# Fitting an antibody to a strand and helix of a DUF3764 protein

The surface covered by this antibody Fv belongs to a DUF3764 domain-containing protein from Prochlorococcus marinus. It combines an acidic strand, an adjoining loop with aromatic side chains, and a helical face carrying both hydrophobic residues and lysines.

Target sequence: MTRKITTLISFNIETKFEEWIKIFDSKESDLRHSEFDIKTLFRGLSKDDPKKFICINQATEANIQKFVKANSKWIKIHKVNFSYMEESSWI

Starting design: VH: EVKLVESGEGLVKPGGSLKLSCAASGFTFSSYFMSWVRQTPEKRLDWVAYIFSITLLEYYADTVKGRFTISRDNARNTLYLQMSSLKSEDTAMYYCTRLDRLGPTYILAVWGTGTTVTVSS VL: DIVMTQSQKFMSTSVGDRVSVTCKASQNVYNVLAWYQQKSGQSPKVVIYSASNRYSGVPDRFTGSGSGTDFTLTISNVQSEDLAEYFCHQYHSSPYTFGGGTKLEIK

In silico complex, binder last:
């Protein structure tokens, strides 16, 4: 039995938040996430750092990893600076 | 004691394949991003790939993209590099590295001892 | 890719001297620059991170300076054990890139 976890993922966006959020909230993004039973609980911009984006998701760890593998090309089309990425998981 | 120990050294012909392993100990492996860096015979250091800890998102240098695959098994504390379509310019000492967060970014803080890959006809 | 250039491949110095190793980035890397020391037969070890911060256990005689595109590693009161190759490394933007190295020779 595989438990769902809550993940905190933050990274720097290289475009304006206004443009970025249209991609993140798009129907295409929703369909790609829902295929792997990934629910976005929160997303937002850091109050103190206008490039720092955070999302909080709930899914099994396995489904997060399957999502990334299946959607790697799509994820990398969206110009995100992954060098500053932070990840953590919570139960 | 924090340790990274690479294995899988080999001599292969161009077009061949080889899989490298890196055994990690002395730290919580699943908490760290990991990377492969290589050093050519001319002593040039080239970043090869890195892999995230939870999402397992992978990034590659252009020179190896499509030929190399980085992966990890967090349960076994092991990092891997699957190499295929090997070229003579892939000849190098390959280092397993741990990325440590210092400030807002990550540095290659812990390096293994290295394992040698030689691609020669 | 951000190209890191160390214009001097070799440098010769004497015990007790001061030596400076330079590094230029092709683009602004802010202070997101590290210096690595590699002694013969060993893996690289980080000496300086964030341009000017000494890594744990690094002697005070090692100092890093610079920002943006021009960086310097200075070794004061050079010791015989400082014989090594020194690499600069930008970790601001993927792909992470290294300078070509500067081999420090004592004498």
């Amino acid at each position: 039995m595989t438990r769902k976890i809550t993940t905190l993922i933050s990274f720097n966006i290289e475009t304006k938040f206004e443009e970025w959020i249209k991609i993140f909230d798009s129907k295409e993004s929703d369909l790609r996430h829902s295929e792997f039973d990934i629910k976005t609980l929160f997303r937002g911009l850091s109050k103190d750092d206008p490039k720092k984006f955070i999302c909080i998701n709930q899914a099994t760890e396995a489904n997060i990893q399957k999502f990334v593998k299946a959607n790697s090309k799509w994820i990398k089309i969206h110009k995100v600076n992954f060098s500053y990425m932070e990840e953590s998981s919570w139960i | 004691e924090v340790k990274l120990v690479e294995s899988g050294e080999g001599l292969v012909k161009p077009g061949g394949s080889l899989k490298l392993s890196c055994a990690a100990s002395g730290f919580t492996f699943s908490s760290y991003f990991m990377s492969w860096v290589r050093q050519t015979p001319e002593k040039r250091l080239d970043w090869v790939a890195y892999i995230f800890s939870i999402t397992l998102l992978e990034y590659y240098a252009d020179t190896v993209k499509g030929r190399f695959t980085i992966s990890r098994d967090n349960a076994r504390n092991t990092l891997y590099l699957q190499m295929s379509s090997l070229k003579s310019e892939d000849t190098a000492m390959y280092y397993c590295t741990r990325l440590d967060r210092l400030g807002p970014t990550y540095i290659l803080a812990v390096w293994g001892t290295g394992t040698t890959v030689t691609v020669s006809s | 890719d951000i190209v890191m250039t160390q214009s001097q491949k070799f440098m010769s110095t004497s015990v007790g001297d001061r030596v400076s190793v330079t590094c230029k980035a092709s683009q602004n890397v802010y202070n997101v620059l590290a210096w690595y020391q590699q002694k013969s037969g060993q893996s690289p070890k980080v000496v300086i991170y964030s341009a000017s911060n000494r890594y744990s256990g690094v002697p005070d005689r090692f100092t890093g300076s610079g920002s943006g595109t021009d960086f310097t590693l200075t070794i004061s009161n050079v010791q015989s054990e400082d014989l090594a190759e020194y690499f600069c490394h930008q970790y601001h933007s993927s792909p992470y890139t290294f300078g070509g190295g500067t081999k420090l020779e004592i004498k």

Every structure here is predicted, and each verdict on binding is computed from those models rather than measured. Each variant is built on the best design so far, called the reference, and compared with it. Binder residues are marked heavy or light, and unmarked residues belong to the target. Numbering is sequential along each chain and follows no antibody scheme.

## 1. Heavy F52L and I54T, light S94R

Heavy F52L and I54T with light S94R rank far worse than the starting design. In CDR-H2, heavy Leu52 still meets Met85 and Glu87 but loses Phe82, which light Arg94 now touches. Heavy Thr54 keeps its backbone hydrogen bonds, trading contact with Ser88 for contact with Glu61 and a hydrogen bond to Ser89. These gains may not repay the loss of hydrophobic bulk.

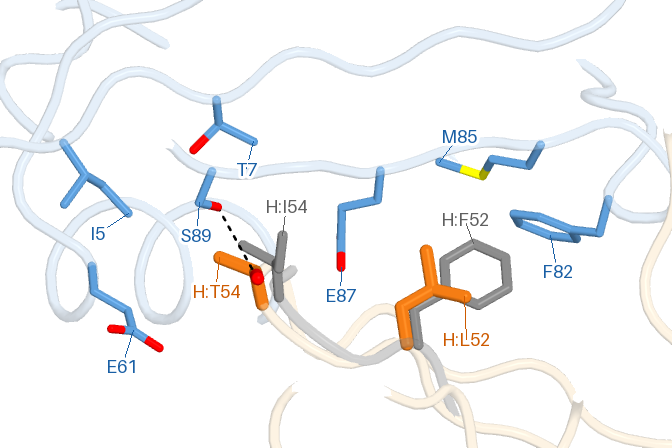
Heavy I54T and F52L near target Glu61, Phe82, Met85, Glu87 and Ser89, with old side chains gray, new ones orange and target residues blue. In every panel, a dashed line is a polar contact in that particular model; the text counts only contacts that most of the models share.

## 2. Heavy L56K and T105S

Heavy L56K and T105S are predicted to stabilize the complex. Heavy Lys56 lies against Gln65, as the leucine did. In CDR-H3, heavy Ser105 keeps the threonine's contact with Tyr84 and adds a hydrogen bond to the Ser83 backbone, while heavy Tyr106 settles against Met85. The smaller side chain may let the loop fit more closely, though neither change is tested alone. Both are carried forward in the new reference.

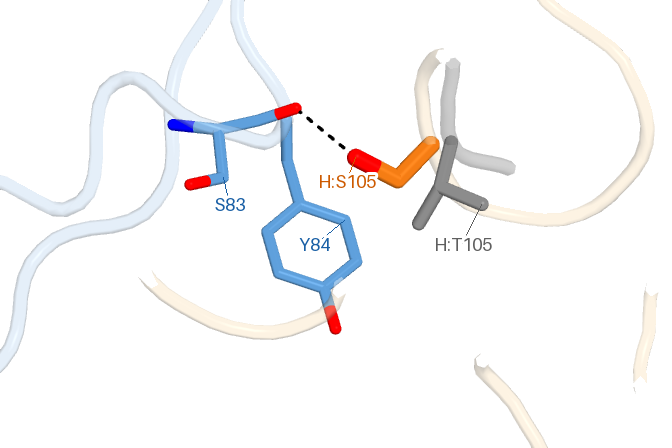
Heavy T105S beside target Ser83 and Tyr84.

## 3. Heavy S53H and L57Y

The pairing of heavy S53H and L57Y is predicted to be neutral, so the reference stays. Heavy His53 gives up the serine's hydrogen bonds to Glu87. Heavy Tyr57 retains the leucine's contacts with Val68 and Phe82 and extends to Ile75 and Lys76. Wider coverage of the helical face may offset the loss at the strand.

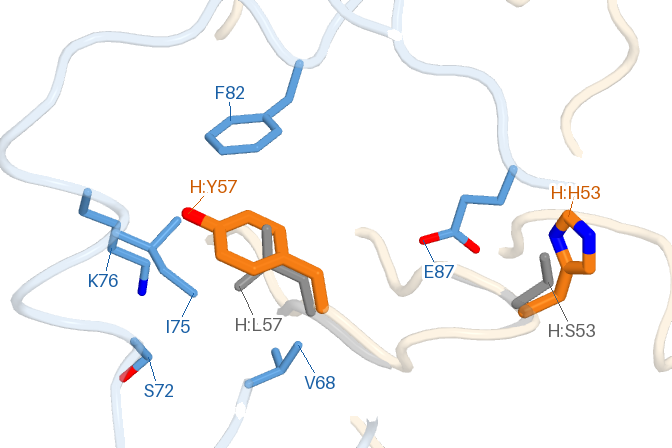
Heavy L57Y and S53H with target Val68, Ile75, Lys76, Phe82 and Glu87.

## 4. Heavy Y59H, R101K and S105K

With heavy Y59H, R101K and S105K, the variant underperforms in silico. Heavy His59 keeps Phe82 but no longer reaches Lys76. Heavy Lys101 preserves the salt bridge to Glu86, and heavy Lys105 the bond to the Ser83 backbone. However, light His92 loses Tyr84 and heavy Tyr106 stops resting against Met85, suggesting that the long heavy Lys105 disturbs its neighbors.

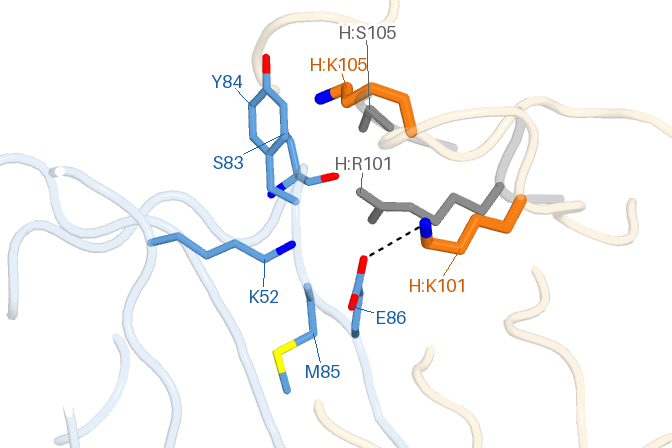
Heavy R101K and S105K near target Lys52, Ser83, Tyr84 and Glu86.

## 5. Heavy F52I, R101Y and Y106W

Heavy F52I, R101Y and Y106W are predicted to be strongly deleterious. Heavy Ile52 retains Met85 but loses Phe82 and Glu87. Heavy Tyr101 replaces the Glu86 salt bridge with a hydrogen bond, and heavy Trp106 bonds to the Met85 backbone without the earlier packing. Both poorer shape fit and the missing charge pair could contribute.

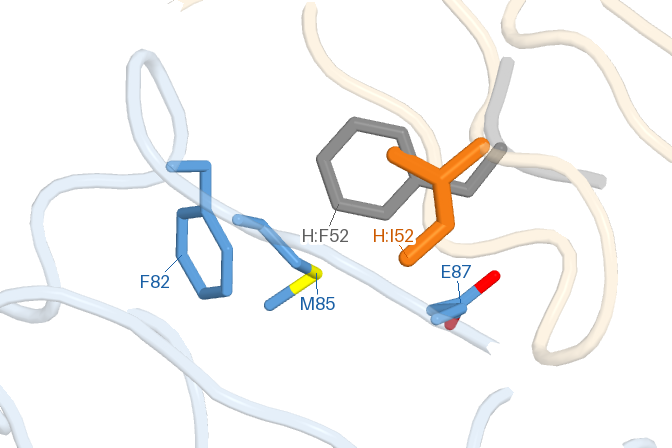
Heavy F52I facing target Phe82, Met85 and Glu87.

## 6. Heavy K56Q and R101N

The variant carrying heavy K56Q and R101N ranks worse. Heavy Gln56 maintains contact with Gln65, while heavy Asn101 offers Glu86 a hydrogen bond in place of a salt bridge. Removing the arginine also ends a close approach to the like-charged target Lys52, but the attraction to Glu86 probably matters more.

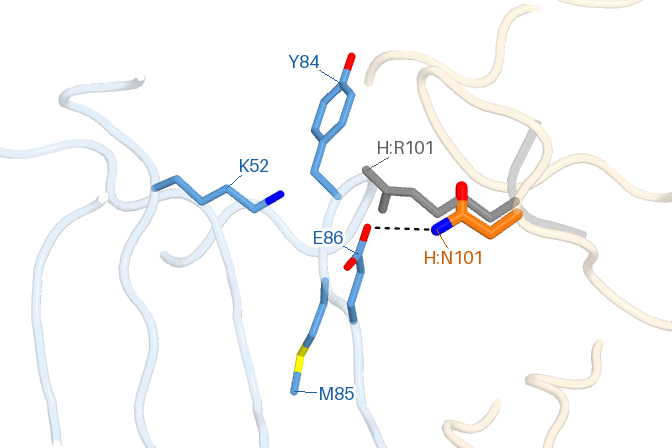
Heavy R101N with target Lys52, Tyr84, Met85 and Glu86.

## 7. Heavy I54G and L57K

Together, heavy I54G and L57K rank far worse. The variant cannot be placed reliably on the target, so its contacts are unknown. In the reference, heavy Ile54 lies along Glu87, Ser88 and Ser89, and heavy Leu57 covers Val68 and Phe82. Glycine plausibly loosens the loop, while lysine would bring a charge to a hydrophobic patch.

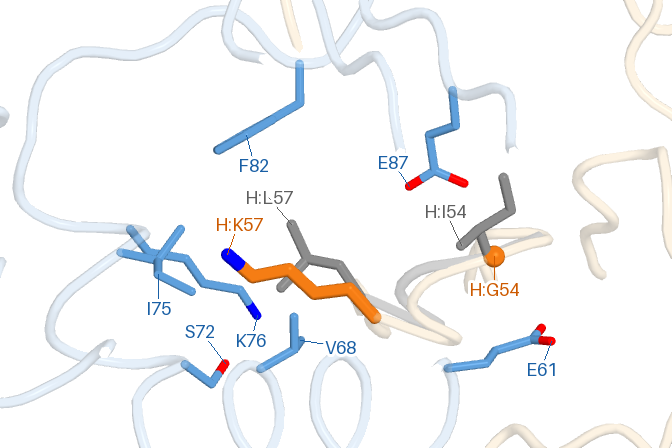
Heavy I54G and L57K, laid onto the reference pose, near target Val68, Phe82 and Glu87.

## 8. Heavy S53P, light H92N and S93Y

Combining heavy S53P with light H92N and S93Y is predicted to destabilize the complex greatly. Heavy Pro53 has neither a hydroxyl nor a backbone NH, and the serine's bonds to Glu87 vanish. Heavy Phe52 and heavy Leu57 also lose Phe82, suggesting a distorted CDR-H2. Light Asn92 keeps a hydrogen bond to Tyr84 without the histidine's packing, and light Tyr93, like the serine, only grazes Ser83.

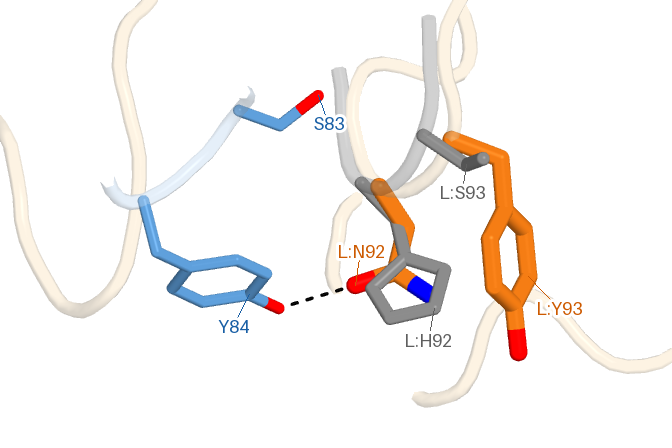
Light H92N and S93Y beside target Ser83 and Tyr84.

## 9. Heavy R101K and S105Y

Heavy R101K and S105Y underperform in silico by a wide margin. The Glu86 salt bridge survives, but heavy Tyr105 exchanges the bond to the Ser83 backbone for one to Tyr84. Packing is lost between light His92 and Tyr84 and between heavy Tyr106 and Met85, as is the backbone bond from heavy Thr55 to Glu87. The ring may be too bulky for this site.

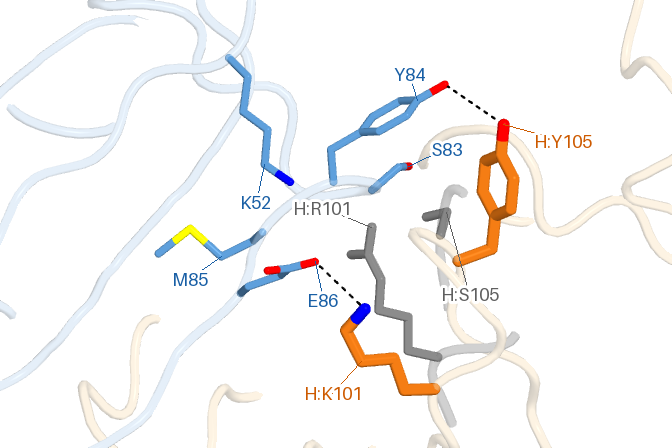
Heavy R101K and S105Y with target Lys52, Ser83, Tyr84 and Glu86.

## 10. Heavy F33P, Y59W and P104G

The changes heavy F33P, Y59W and P104G are predicted to be deleterious. In CDR-H1, heavy Pro33 loses the phenylalanine's contacts with Met85 and Glu87. Heavy Trp59 keeps Lys76 and Phe82, and heavy Gly104 remains at the fringe of Tyr84. Although heavy Arg101 gains bonds to the target backbone, heavy Phe52 and heavy Thr55 lose some packing, which may explain the decline.

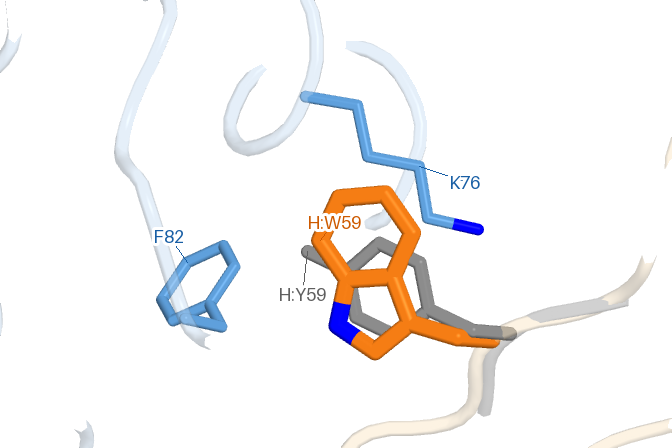
Heavy Y59W next to target Lys76 and Phe82.

## 11. Heavy S53D and T55V

Introducing heavy S53D and T55V makes the design rank far worse. No trustworthy model of this complex emerges. In the reference, both original side chains donate hydrogen bonds to Glu87. Aspartate would set a negative charge beside that carboxylate, and valine has no hydroxyl, so the pair probably dismantles the site that holds it.

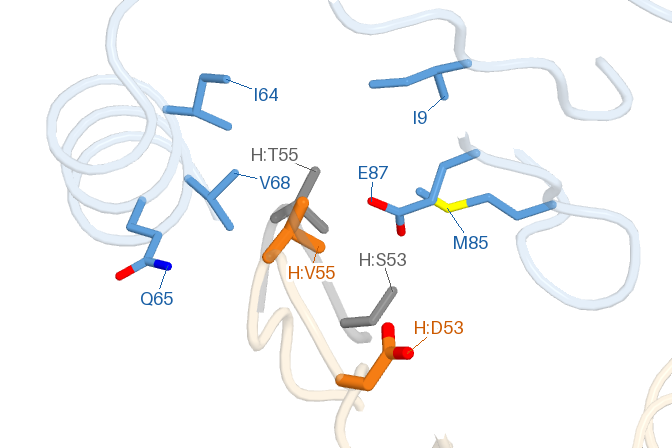
Heavy T55V and S53D with target Ile64, Val68, Met85 and Glu87.

## 12. Heavy F33Y and S105Y

A large destabilization is predicted for heavy F33Y with S105Y. Heavy Tyr33 gains hydrogen bonds to the backbone of Met85 and Glu87 but loses its packing with Met85. Heavy Tyr105 again lacks the Ser83 bond, and heavy Tyr106 and light His92 lose the same packing as in variant 9. The repetition casts suspicion on heavy S105Y without isolating it.

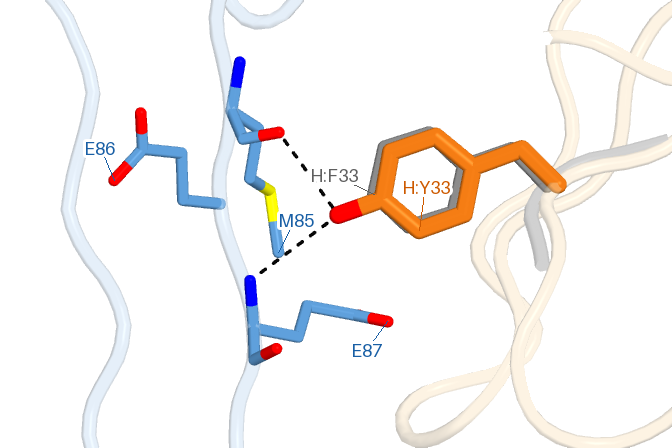
Heavy F33Y alongside target Met85, Glu86 and Glu87.

## 13. Heavy F33L and S53A

Heavy F33L and S53A rank about level with the reference and are not retained. Heavy Leu33 makes no lasting contact with the target, so the ring's contacts with Met85 and Glu87 appear dispensable. Heavy Ala53 loses the side-chain bond to Glu87 but keeps the backbone one, suggesting that this hydroxyl is also optional.

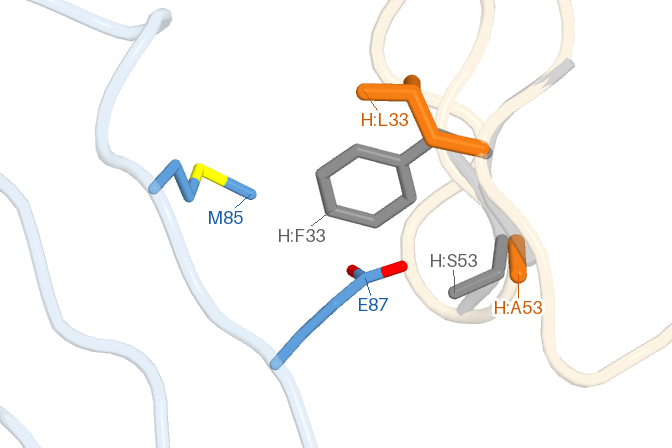
Heavy S53A and F33L near target Met85 and Glu87.

## 14. Heavy T55V and S105N, light Y96W

Heavy T55V and S105N, joined by light Y96W, are predicted to be highly deleterious. Heavy Val55 keeps Ile64 but loses Val68 and all interaction with Glu87. Heavy Asn105 drops the Ser83 backbone bond, while light Trp96 swaps packing against Ser83 for a hydrogen bond. Because valine nearly matches threonine in shape, the missing hydroxyl is a likely contributor.

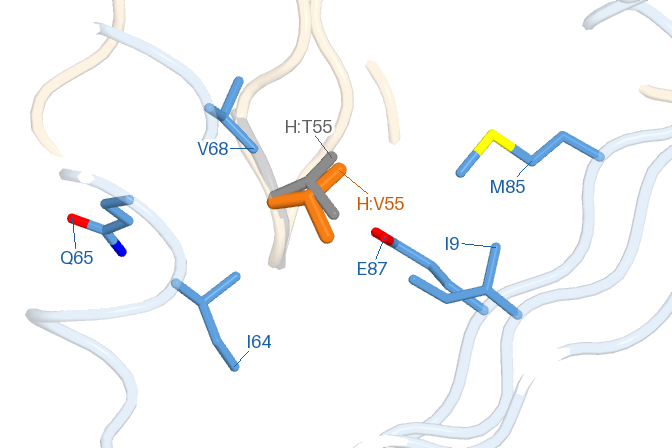
Heavy T55V among target Ile64, Gln65, Val68 and Glu87.

## 15. Heavy T55S and E58P, light Y96G

A variant with heavy T55S and E58P plus light Y96G ranks worse. Heavy Ser55 preserves the hydrogen bonds to Glu87 but, lacking a methyl group, loses packing with Ile64, Val68 and Glu87. Heavy Pro58 keeps the backbone bond to Lys76, and light Gly96 loses Ser83. Hydrogen bonds alone seem insufficient when the surrounding packing thins.

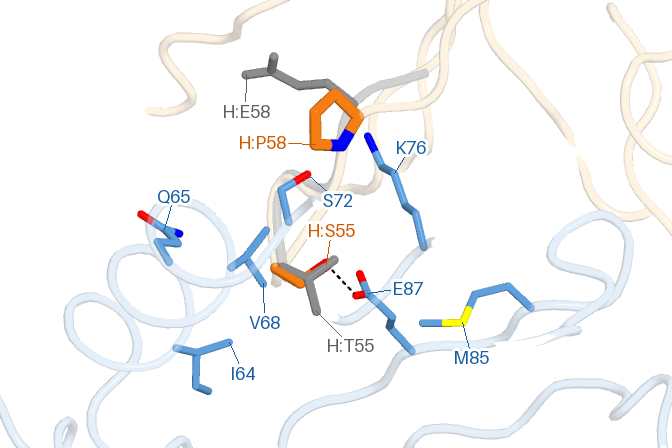
Heavy T55S and E58P with target Ile64, Val68, Lys76 and Glu87.

## 16. Heavy L57F and A109G, light S93Y

Heavy L57F and A109G with light S93Y outperform the reference in silico, and all are kept. Heavy Phe57 adds Ile75 and Lys76 to the leucine's contacts with Val68 and Phe82. Light Tyr93 now rests against Asn81, light His92 gains a backbone bond to Asn81, and light Ser94 bonds to Ser83. Heavy Gly109, like the alanine, has no steady target contact to explain any effect.

The broader coverage apparently outweighs lost packing between heavy Phe52 and Phe82, heavy Tyr106 and Met85, and light Tyr96 and Ser83.

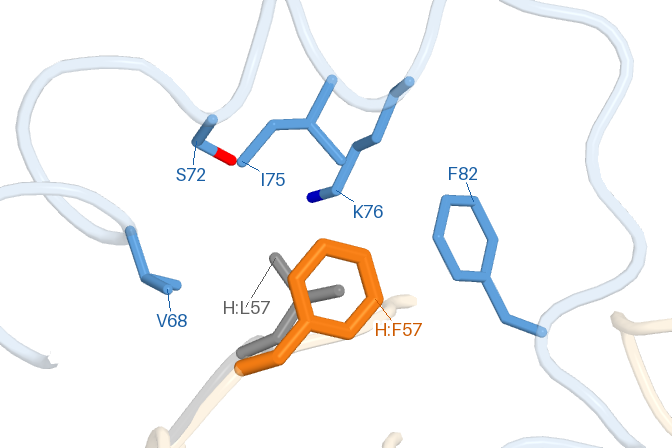
Heavy L57F against target Val68, Ile75, Lys76 and Phe82.

## What the predictions favor

Variant 16 is the best design overall. It carries heavy L56K, L57F, T105S and A109G with light S93Y, ranks far better than the start, and has a confidently predicted interface.

Final design: VH: EVKLVESGEGLVKPGGSLKLSCAASGFTFSSYFMSWVRQTPEKRLDWVAYIFSITKFEYYADTVKGRFTISRDNARNTLYLQMSSLKSEDTAMYYCTRLDRLGPSYILGVWGTGTTVTVSS VL: DIVMTQSQKFMSTSVGDRVSVTCKASQNVYNVLAWYQQKSGQSPKVVIYSASNRYSGVPDRFTGSGSGTDFTLTISNVQSEDLAEYFCHQYHYSPYTFGGGTKLEIK

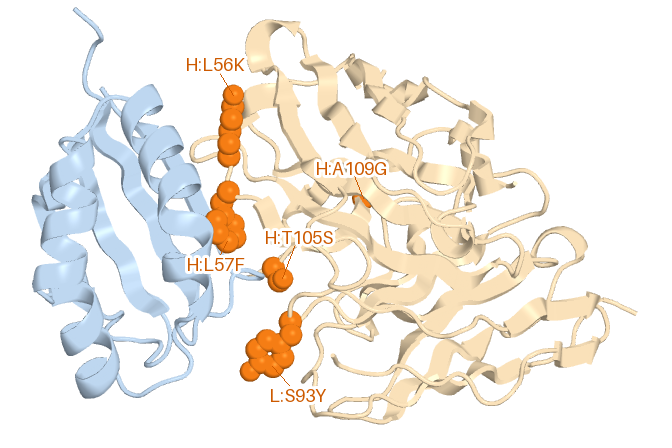
The whole final complex, with the target pale blue, the binder pale orange and side chains that differ from the start as orange spheres.

Since every variant combines changes, preferences at single positions are inferences. The predictions favor a CDR-H2 that surrounds Glu87 with hydrogen bond donors and hydrophobic packing. Heavy Thr55 supplies both, supported by heavy Phe52 and heavy Ile54. Toward the helical face, an aromatic ring at heavy position 57 spans Val68, Ile75, Lys76 and Phe82, with heavy Tyr59 also meeting Lys76. Lysine is accommodated at heavy position 56.

In CDR-H3, the models favor heavy Arg101 paired with Glu86, the small heavy Ser105 bonded to the Ser83 backbone, and heavy Tyr106 bonded to the Met85 backbone. Light His92, light Tyr93 and light Ser94 complete the interface along the loop from Asn81 to Tyr84.

There appears to be room for leucine at heavy position 33 and for alanine or histidine at heavy position 53. The predictions argue against proline or aspartate at heavy position 53, smaller side chains at heavy positions 52 and 54, and loss of either the hydroxyl or the methyl of heavy Thr55. They also disfavor lysine at heavy position 57, replacement of heavy Arg101, and added bulk at heavy position 105.